The surface covered by the nanobody on its target, a putative pterin-4-alpha-carbinolamine dehydratase, was formed by two helices, a short loop following the first of them, and the N-terminal tail.

The target had the sequence MPQDAKLSAEEIAHALEPLPGWEVKAGKLHKEYRFPDFSRAMGFMVTSAFAIEAMNHHPEWCNVYNRVTVELISHDVGGITRRDVRLAAKLEETAQKML

The starting nanobody had the sequence QVQLVESGGGLVQAGGSLRLSCAASGNNFTPFVGGWYRQTPGSQRELVATILPILPNSAGNTNYVDSVKGRFTISGDNAKNTVYLQMSSLKPEDTAVYYCNLLVDDLVRKRLYFYWGQGTQVTVSS

Predicted complex (target, then binder):
């Protein structure tokens, strides 16, 4: 079965246009979310975990108080693929409901 | 291959409304990012609105240029492979050629492909 293709810089830039605050940083999709408080930040991560499990694609992320820093990469390809963009989009959808 | 057919443009008085449609034809693909751009003569093409994802069970994450916020609404219909731009409270400065753009997820090749429409003219008279 074919692997997901590694996206070019142009493809990534276009895909990020509807995803405010997402950028490429050190070869990964990157965003820092800031929520009103810790409970909202934790709610975002816990709620997102259901979609992450369903997609079978996991972020590298951490939480400090009201902030969640997210980095997305497809290690099997060594780059950014459509899976990373789909997850970024889902995280945006979930974050909008928690802010 | 995927073809985009844009429709819904035309002449409208200021304060009026138009609904642009962009239908993608073809098989074995899923529109992934939908976007509307506009261009006036002598200017670069400007992003108007985008929607991502066109995913199952999702209303999508939308983004708008500031000048259209509250007046324009982008939406998608995955069953019809169609992206819409509902334009309300139109102003003469909204006059432009509007272009549909789709980023398409090719499920067989596992790649993203970019497709542009031919453009539809929107003219808003005072």
């Amino acid at each position: 079965m074919p692997q997901d293709a590694k996206l070019s810089a142009e493809e990534i830039a276009h895909a990020l246009e509807p995803l405010p605050g997402w950028e490429v940083k050190a070869g990964k999709l990157h965003k820092e979310y800031r929520f009103p408080d810790f409970s909202r930040a934790m709610g975002f991560m816990v709620t997102s975990a259901f979609a992450i499990e369903a997609m079978n694609h996991h972020p590298e992320w951490c939480n400090v108080y009201n902030r969640v820093t997210v980095e997305l990469i497809s290690h099997d390809v060594g780059g950014i693929t459509r899976r990373d963009v789909r997850l970024a989009a889902k995280l945006e959808e979930t974050a909008q409901k928690m802010l | 291959q995927v073809q985009l057919v844009e429709s819904g443009g035309g002449l409208v008085q200021a304060g009026g409304s138009l609904r642009l449609s962009c239908a993608a034809s073809g098989n074995n693909f899923t529109p992934f990012v939908g976007g509307w751009y506009r261009q006036t003569p002598g200017s670069q093409r400007e992003l108007v609105a985008t929607i991502l994802p066109i995913l199952p069970n999702s209303a999508g994450n939308t983004n708008y240029v500031d000048s259209v916020k509250g007046r324009f609404t982008i939406s998608g219909d995955n069953a019809k492979n169609t992206v819409y731009l509902q334009m309300s409270s139109l102003k003469p400065e909204d006059t432009a050629v509007y272009y549909c753009n789709l980023l398409v997820d090719d499920l067989v090749r596992k790649r993203l492909y970019f497709y542009w429409g031919q453009g539809t003219q929107v003219t808003v008279s005072s």

Residues were numbered sequentially along each chain, not by an antibody scheme. All structures and changes in binding described here were computed, and none was tested by experiment.

At the outset, the binder's CDR3 lay along the tail and first helix, and its Asp105 formed salt bridges to target Arg82 and Arg86 on the second helix. Phe32 of CDR1 also rested on that helix, while binder Val33, Thr50 and Leu52 gathered around Pro18 in the target's loop.

The first round combined L103I and D105N in CDR3, and predicted binding was weaker. Binder Leu103 had rested on target Ala15, and Asp105 had paired with the two arginines. The variant could not be placed reliably. Loss of the negative charge was a plausible cause, although it could not be separated from the altered branching at position 103.

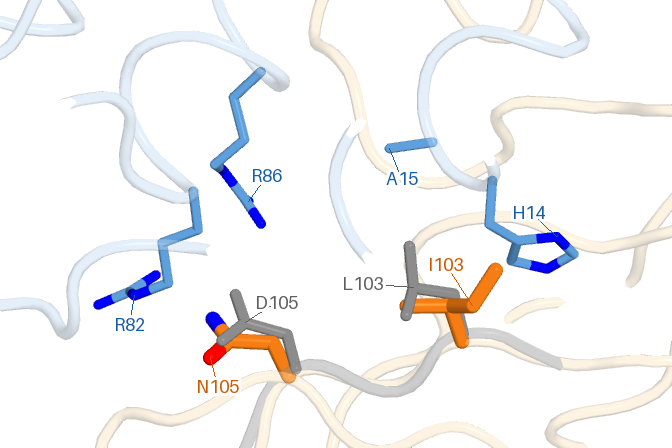
L103I and D105N are laid onto the earlier pose, with old side chains in gray, new ones in orange, and target His14, Ala15, Arg82 and Arg86 in blue. Each close-up shows one of several predicted models, with close polar atoms joined by dashes; the text counts only contacts that most of the models share.

With F114I in CDR3, the second round gave a design predicted to bind more tightly. Isoleucine kept the phenylalanine's contacts with target Glu11 and His14 and added Glu10, while framework Asn61 gained contact with target Leu19 and a hydrogen bond to the backbone of Ala89. A compact aliphatic group may have fitted this helix better than a ring. This design became the running best.

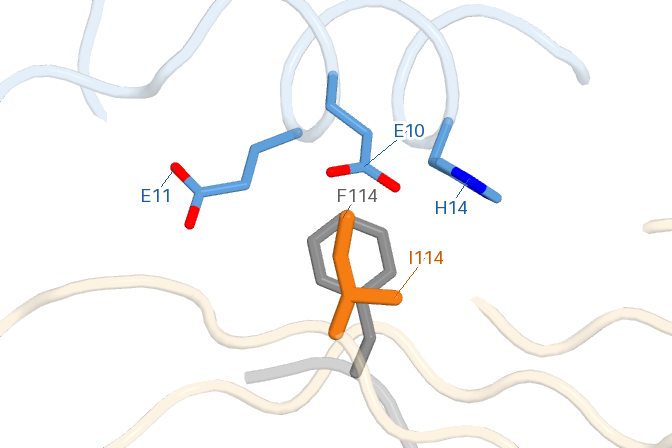
F114I is shown with target Glu10, Glu11 and His14.

F32W in CDR1, the third round, was expected to reduce affinity. Tryptophan retained contact with target Val85 and Arg86 and reached Ala89, but binder Asn61 lost its hydrogen bond to that alanine and its packing against target Glu92. The larger ring seemed to gain contact at the expense of a neighboring interaction.

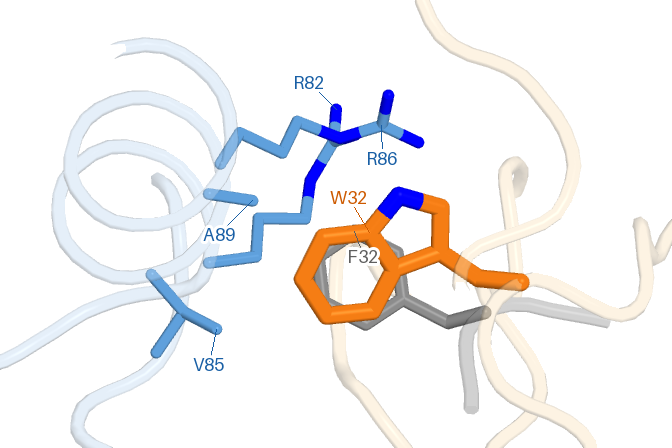
F32W is shown with target Arg82, Val85, Arg86 and Ala89.

The fourth round placed T50R and L52R in CDR2, and predicted binding was much weaker. In the running best, Thr50 lay against target Glu17 and Pro18, and Leu52 against Pro18 and Ala89. No dependable model of the new complex emerged, but long, charged side chains were probably ill suited to this largely nonpolar patch.

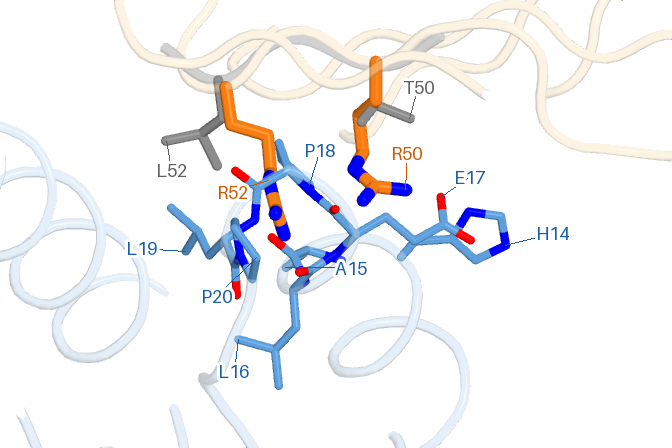
T50R and L52R are laid onto the earlier pose beside target residues His14 through Pro20.

In the fifth round, L107M in CDR3 left predicted binding essentially unchanged. Leucine had only grazed target Arg82, and methionine similarly brushed Arg82 and Arg86, as might be expected of a conservative exchange at the rim. It was not retained.

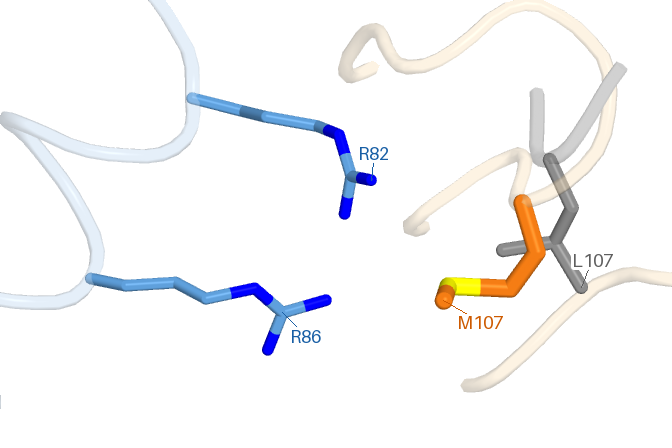
L107M is shown with target Arg82 and Arg86.

Pairing F32Y with D105S in the sixth round was expected to reduce affinity sharply. Both original binder residues had engaged target Arg86, with Phe32 also meeting Val85 and Asp105 also pairing with Arg82. The variant's placement was uncertain. Serine removed the complementary charge and tyrosine added a hydroxyl to a nonpolar contact, so either could have contributed.

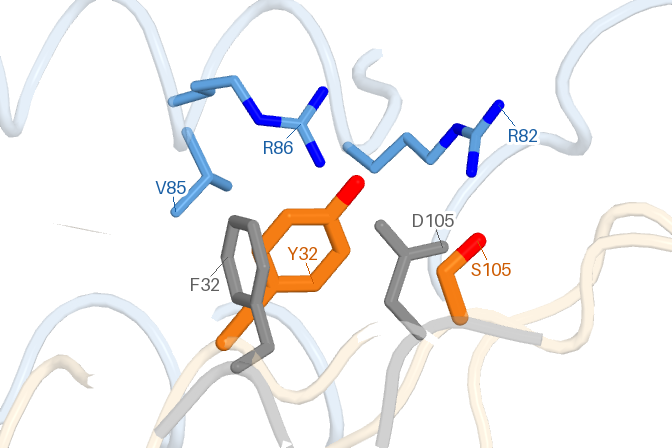
F32Y and D105S are laid onto the earlier pose beside target Arg82, Val85 and Arg86.

The seventh round, F32N with Y113D, yielded a design predicted to bind far more weakly. Its binding geometry was unresolved, but a short amide would presumably cover target Val85 and Arg86 less well than phenylalanine had. In CDR3, Tyr113 had only skimmed target Glu11, yet an aspartate there might have been repelled by it.

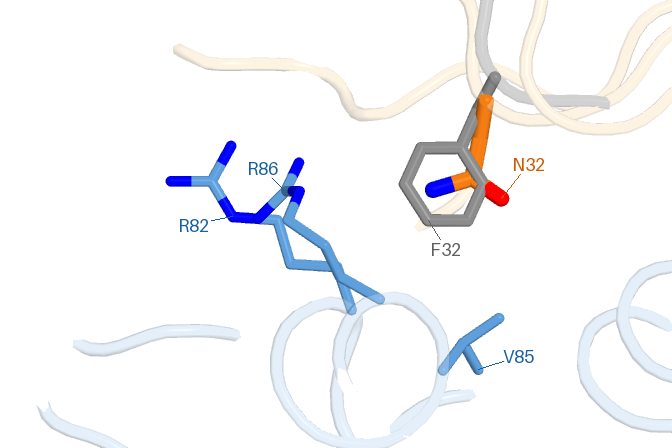
F32N is laid onto the earlier pose beside target Arg82, Val85 and Arg86.

T50W and S58G, introduced into CDR2 in the eighth round, made little difference to predicted binding. Trp50 packed against target Pro18 and hydrogen-bonded to its backbone but gave up Glu17, and Gly58 lost serine's faint contact with target Glu93. Elsewhere, binder Phe32 and Leu47 gained contacts, while Asn61 exchanged its interactions with target Leu19, Ala89 and Glu92 for a hydrogen bond to Gln96. Gains and losses apparently canceled, and neither replacement was kept.

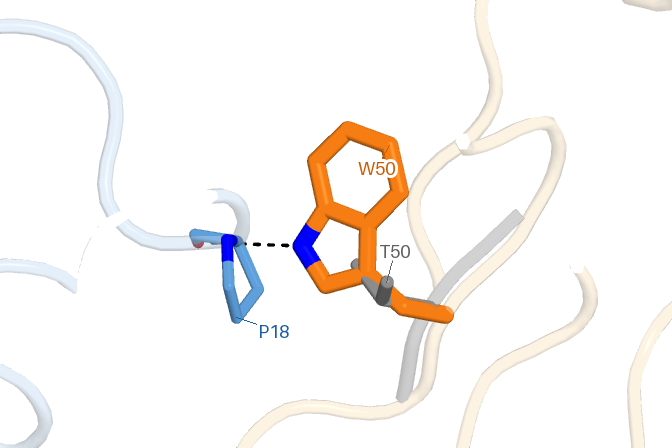
T50W is shown with target Pro18, the old binder laid onto the new pose.

The ninth round, I51K with L55I in CDR2, was expected to enhance affinity. The contacts did not explain why: binder position 51 only brushed target Pro18 before and after, and position 55 made no consistent contact in either form. Both replacements joined F114I in the running best.

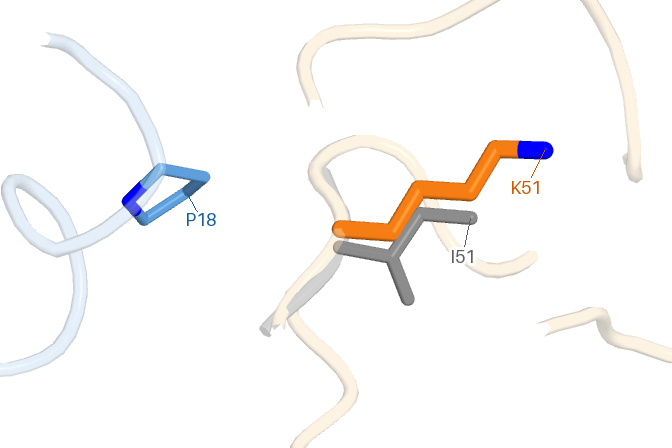
I51K is shown with target Pro18.

After A59T in the tenth round, predicted binding was about the same. Neither side chain at this CDR2 position engaged the target consistently, although framework Tyr37 gained a hydrogen bond to target Glu17. The running best remained as it was.

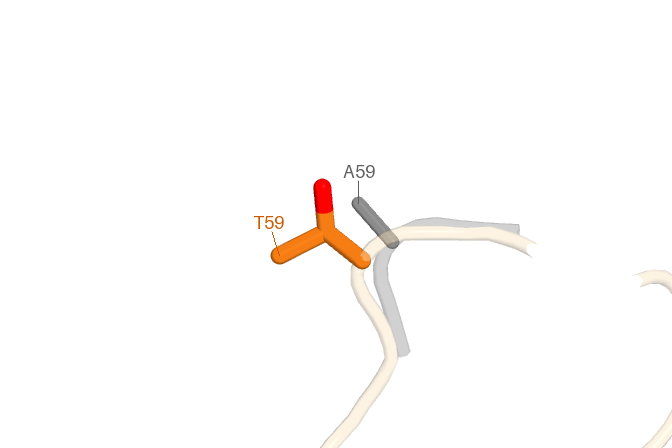
A59T is shown with no target residue near enough to be drawn.

The eleventh round made K110G and I114S in CDR3, and the design was predicted to bind more weakly. Lys110 had lain along target Pro2, Gln3, Asp4 and Arg82, whereas glycine preserved only the main-chain hydrogen bond to target Ala5. Ser114 scarcely reached target His14 and lost Glu10 and Glu11. Both replacements removed side-chain packing, which probably accounted for the decline, though their shares were unknown.

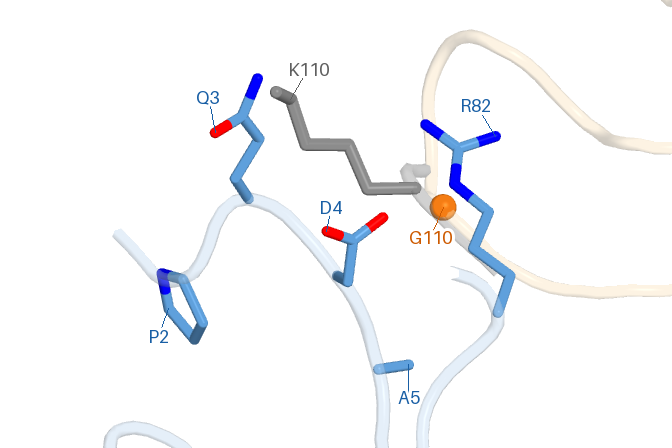
K110G is shown with target Pro2, Gln3, Asp4, Ala5 and Arg82.

For L112I and Y113F, adjacent CDR3 replacements in the twelfth round, predicted binding was weaker. Ile112 still met target Leu7 and Arg82, while Phe113 lost tyrosine's marginal contact with target Glu11. Binder Leu103 shifted from target Glu11 to His14, and binder Tyr37 engaged target Glu17. These modest changes offered no clear explanation.

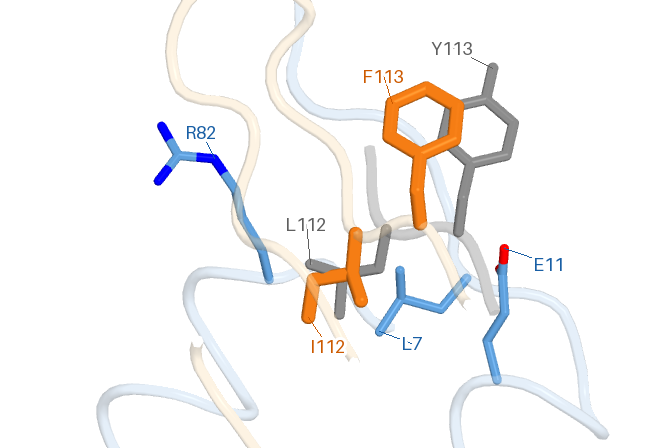
L112I and Y113F are shown with target Leu7, Glu11 and Arg82.

V33T in CDR1 and R111P in CDR3, the thirteenth round, were expected to reduce affinity greatly. Val33 had rested on target Pro18 and Arg111 on target Ala5, and the variant had no well-defined position on the target. Threonine added polarity to a nonpolar contact, while proline may have distorted the backbone next to the hydrogen bond made by binder Lys110.

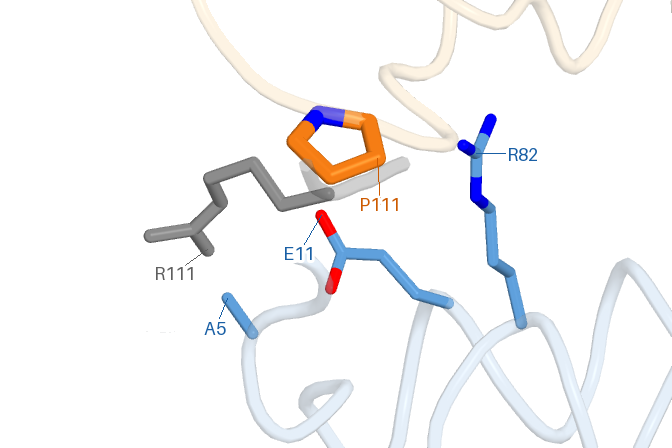
R111P is shown with target Ala5, Glu11 and Arg82.

The fourteenth round brought L52F to CDR2 and L103F to CDR3, and predicted binding was far weaker. Leu52 had fitted against target Pro18 and Ala89, and Leu103 against target Glu11 and Ala15. One or both sites may have lacked room for a rigid ring, although the modeled complex was too uncertain to show this.

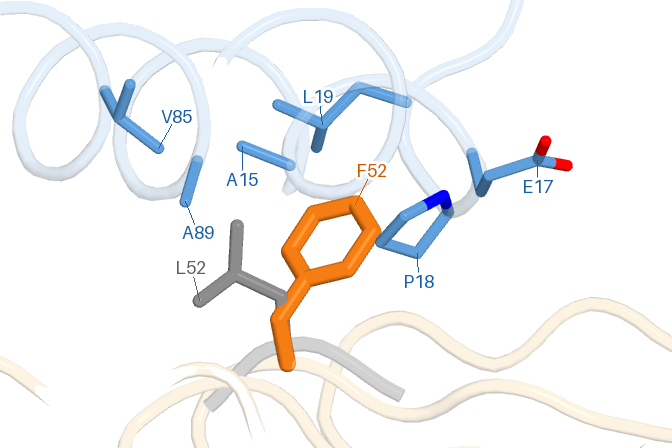
L52F is laid onto the earlier pose beside target Ala15, Glu17, Pro18, Leu19, Val85 and Ala89.

With I114Y alone, the design of the fifteenth round was predicted to bind much more weakly. Tyrosine retained target His14 but lost Glu10 and Glu11, and binder Leu103 also parted from Glu11. Together with the second round, this suggested that the first helix accommodated a branched aliphatic side chain here better than an aromatic one.

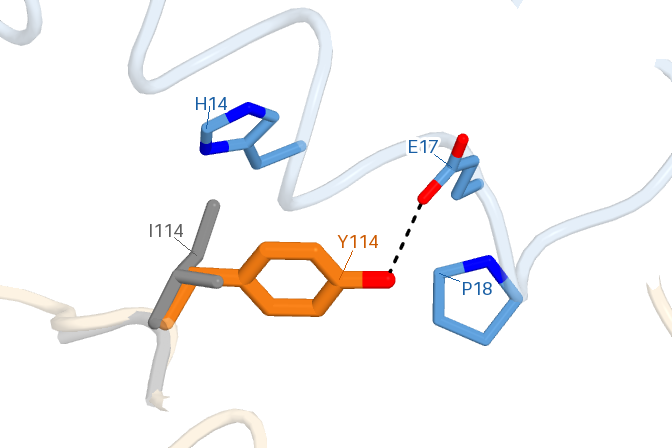
I114Y is shown with target His14, Glu17 and Pro18, the old binder laid onto the new pose.

The sixteenth round combined F32M in CDR1 with P53L in CDR2, and predicted binding was much stronger. Met32 preserved the packing on target Val85 and Arg86. Leu53 made no consistent contact where proline had grazed target Glu93, but its neighbors Ile54 and Ile55 now packed against target Arg86 and Glu93, respectively. Binder Asn61 traded packing on target Pro18 and Leu19 for a hydrogen bond to the Pro18 backbone, and binder Thr50 also left Pro18. Removing the proline may have let CDR2 settle onto the second helix, perhaps helped by the flexible methionine, but neither replacement was tested alone. Both were carried forward.

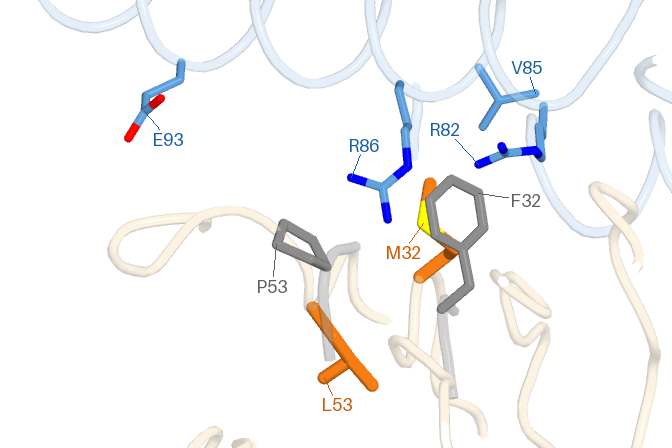
F32M and P53L are shown with target Arg82, Val85, Arg86 and Glu93.

I55R in CDR2 and R111F in CDR3, the seventeenth round, were expected to reduce affinity markedly. Ile55 had lain against target Ala89 and Glu93; arginine formed a salt bridge to Glu93 but lost Ala89 and approached the like charges of target Lys90 and Lys97. Phe111 packed against target Ala5, Leu7 and Glu11 but forfeited the salt bridge to Glu11. Binder Lys110 also lost its main-chain hydrogen bond, and Ile54 and Asn61 lost packing. The new contacts apparently did not offset these losses and the likely repulsion.

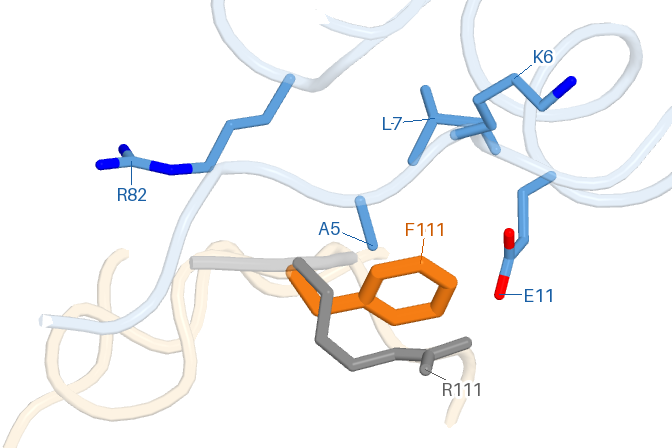
R111F is shown with target Ala5, Lys6, Leu7, Glu11 and Arg82.

The best design overall was that of the sixteenth round, carrying F32M, I51K, P53L, L55I and F114I. Its interface was modeled with confidence, and it was predicted to bind far more tightly than the starting nanobody.

Its sequence was QVQLVESGGGLVQAGGSLRLSCAASGNNFTPMVGGWYRQTPGSQRELVATKLLIIPNSAGNTNYVDSVKGRFTISGDNAKNTVYLQMSSLKPEDTAVYYCNLLVDDLVRKRLYIYWGQGTQVTVSS

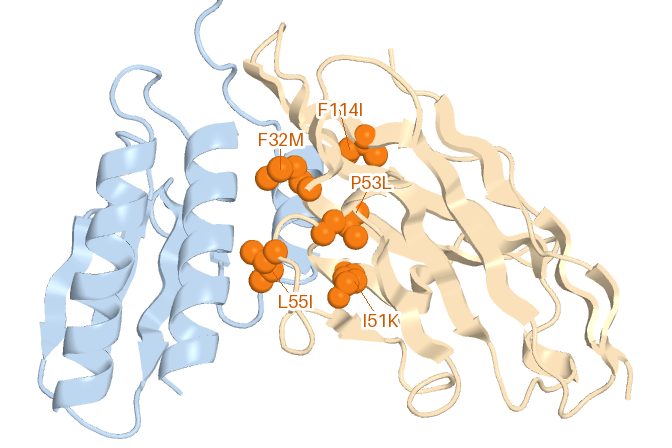
The final complex is shown with the target in pale blue, the binder in pale orange, and side chains that differ from the start as orange spheres.

Taken together, the predictions favored aliphatic packing across both target helices and the loop: binder Ile114 against Glu10, Glu11 and His14, Leu103 against His14 and Ala15, Val33 and Leu52 against Pro18, and Met32, Ile54 and Ile55 along the second helix. They also favored retaining binder Asp105 opposite target Arg82 and Arg86, and the CDR3 stretch of Lys110, Arg111 and Leu112 along the tail, with its main-chain hydrogen bond and its salt bridge to target Glu11. Binder Asn61 and Asn101 supplied further hydrogen bonds but were never varied. The clearest choices to avoid were aromatic residues at binder position 114 and tryptophan at 32. With less certainty, because the replacements came in pairs, the predictions disfavored removing the charge at 105, polar residues at 32 or 33, arginine at 50, 52 or 55, phenylalanine at 52, 103 or 111, proline at 111, and very small residues at 110 or 114.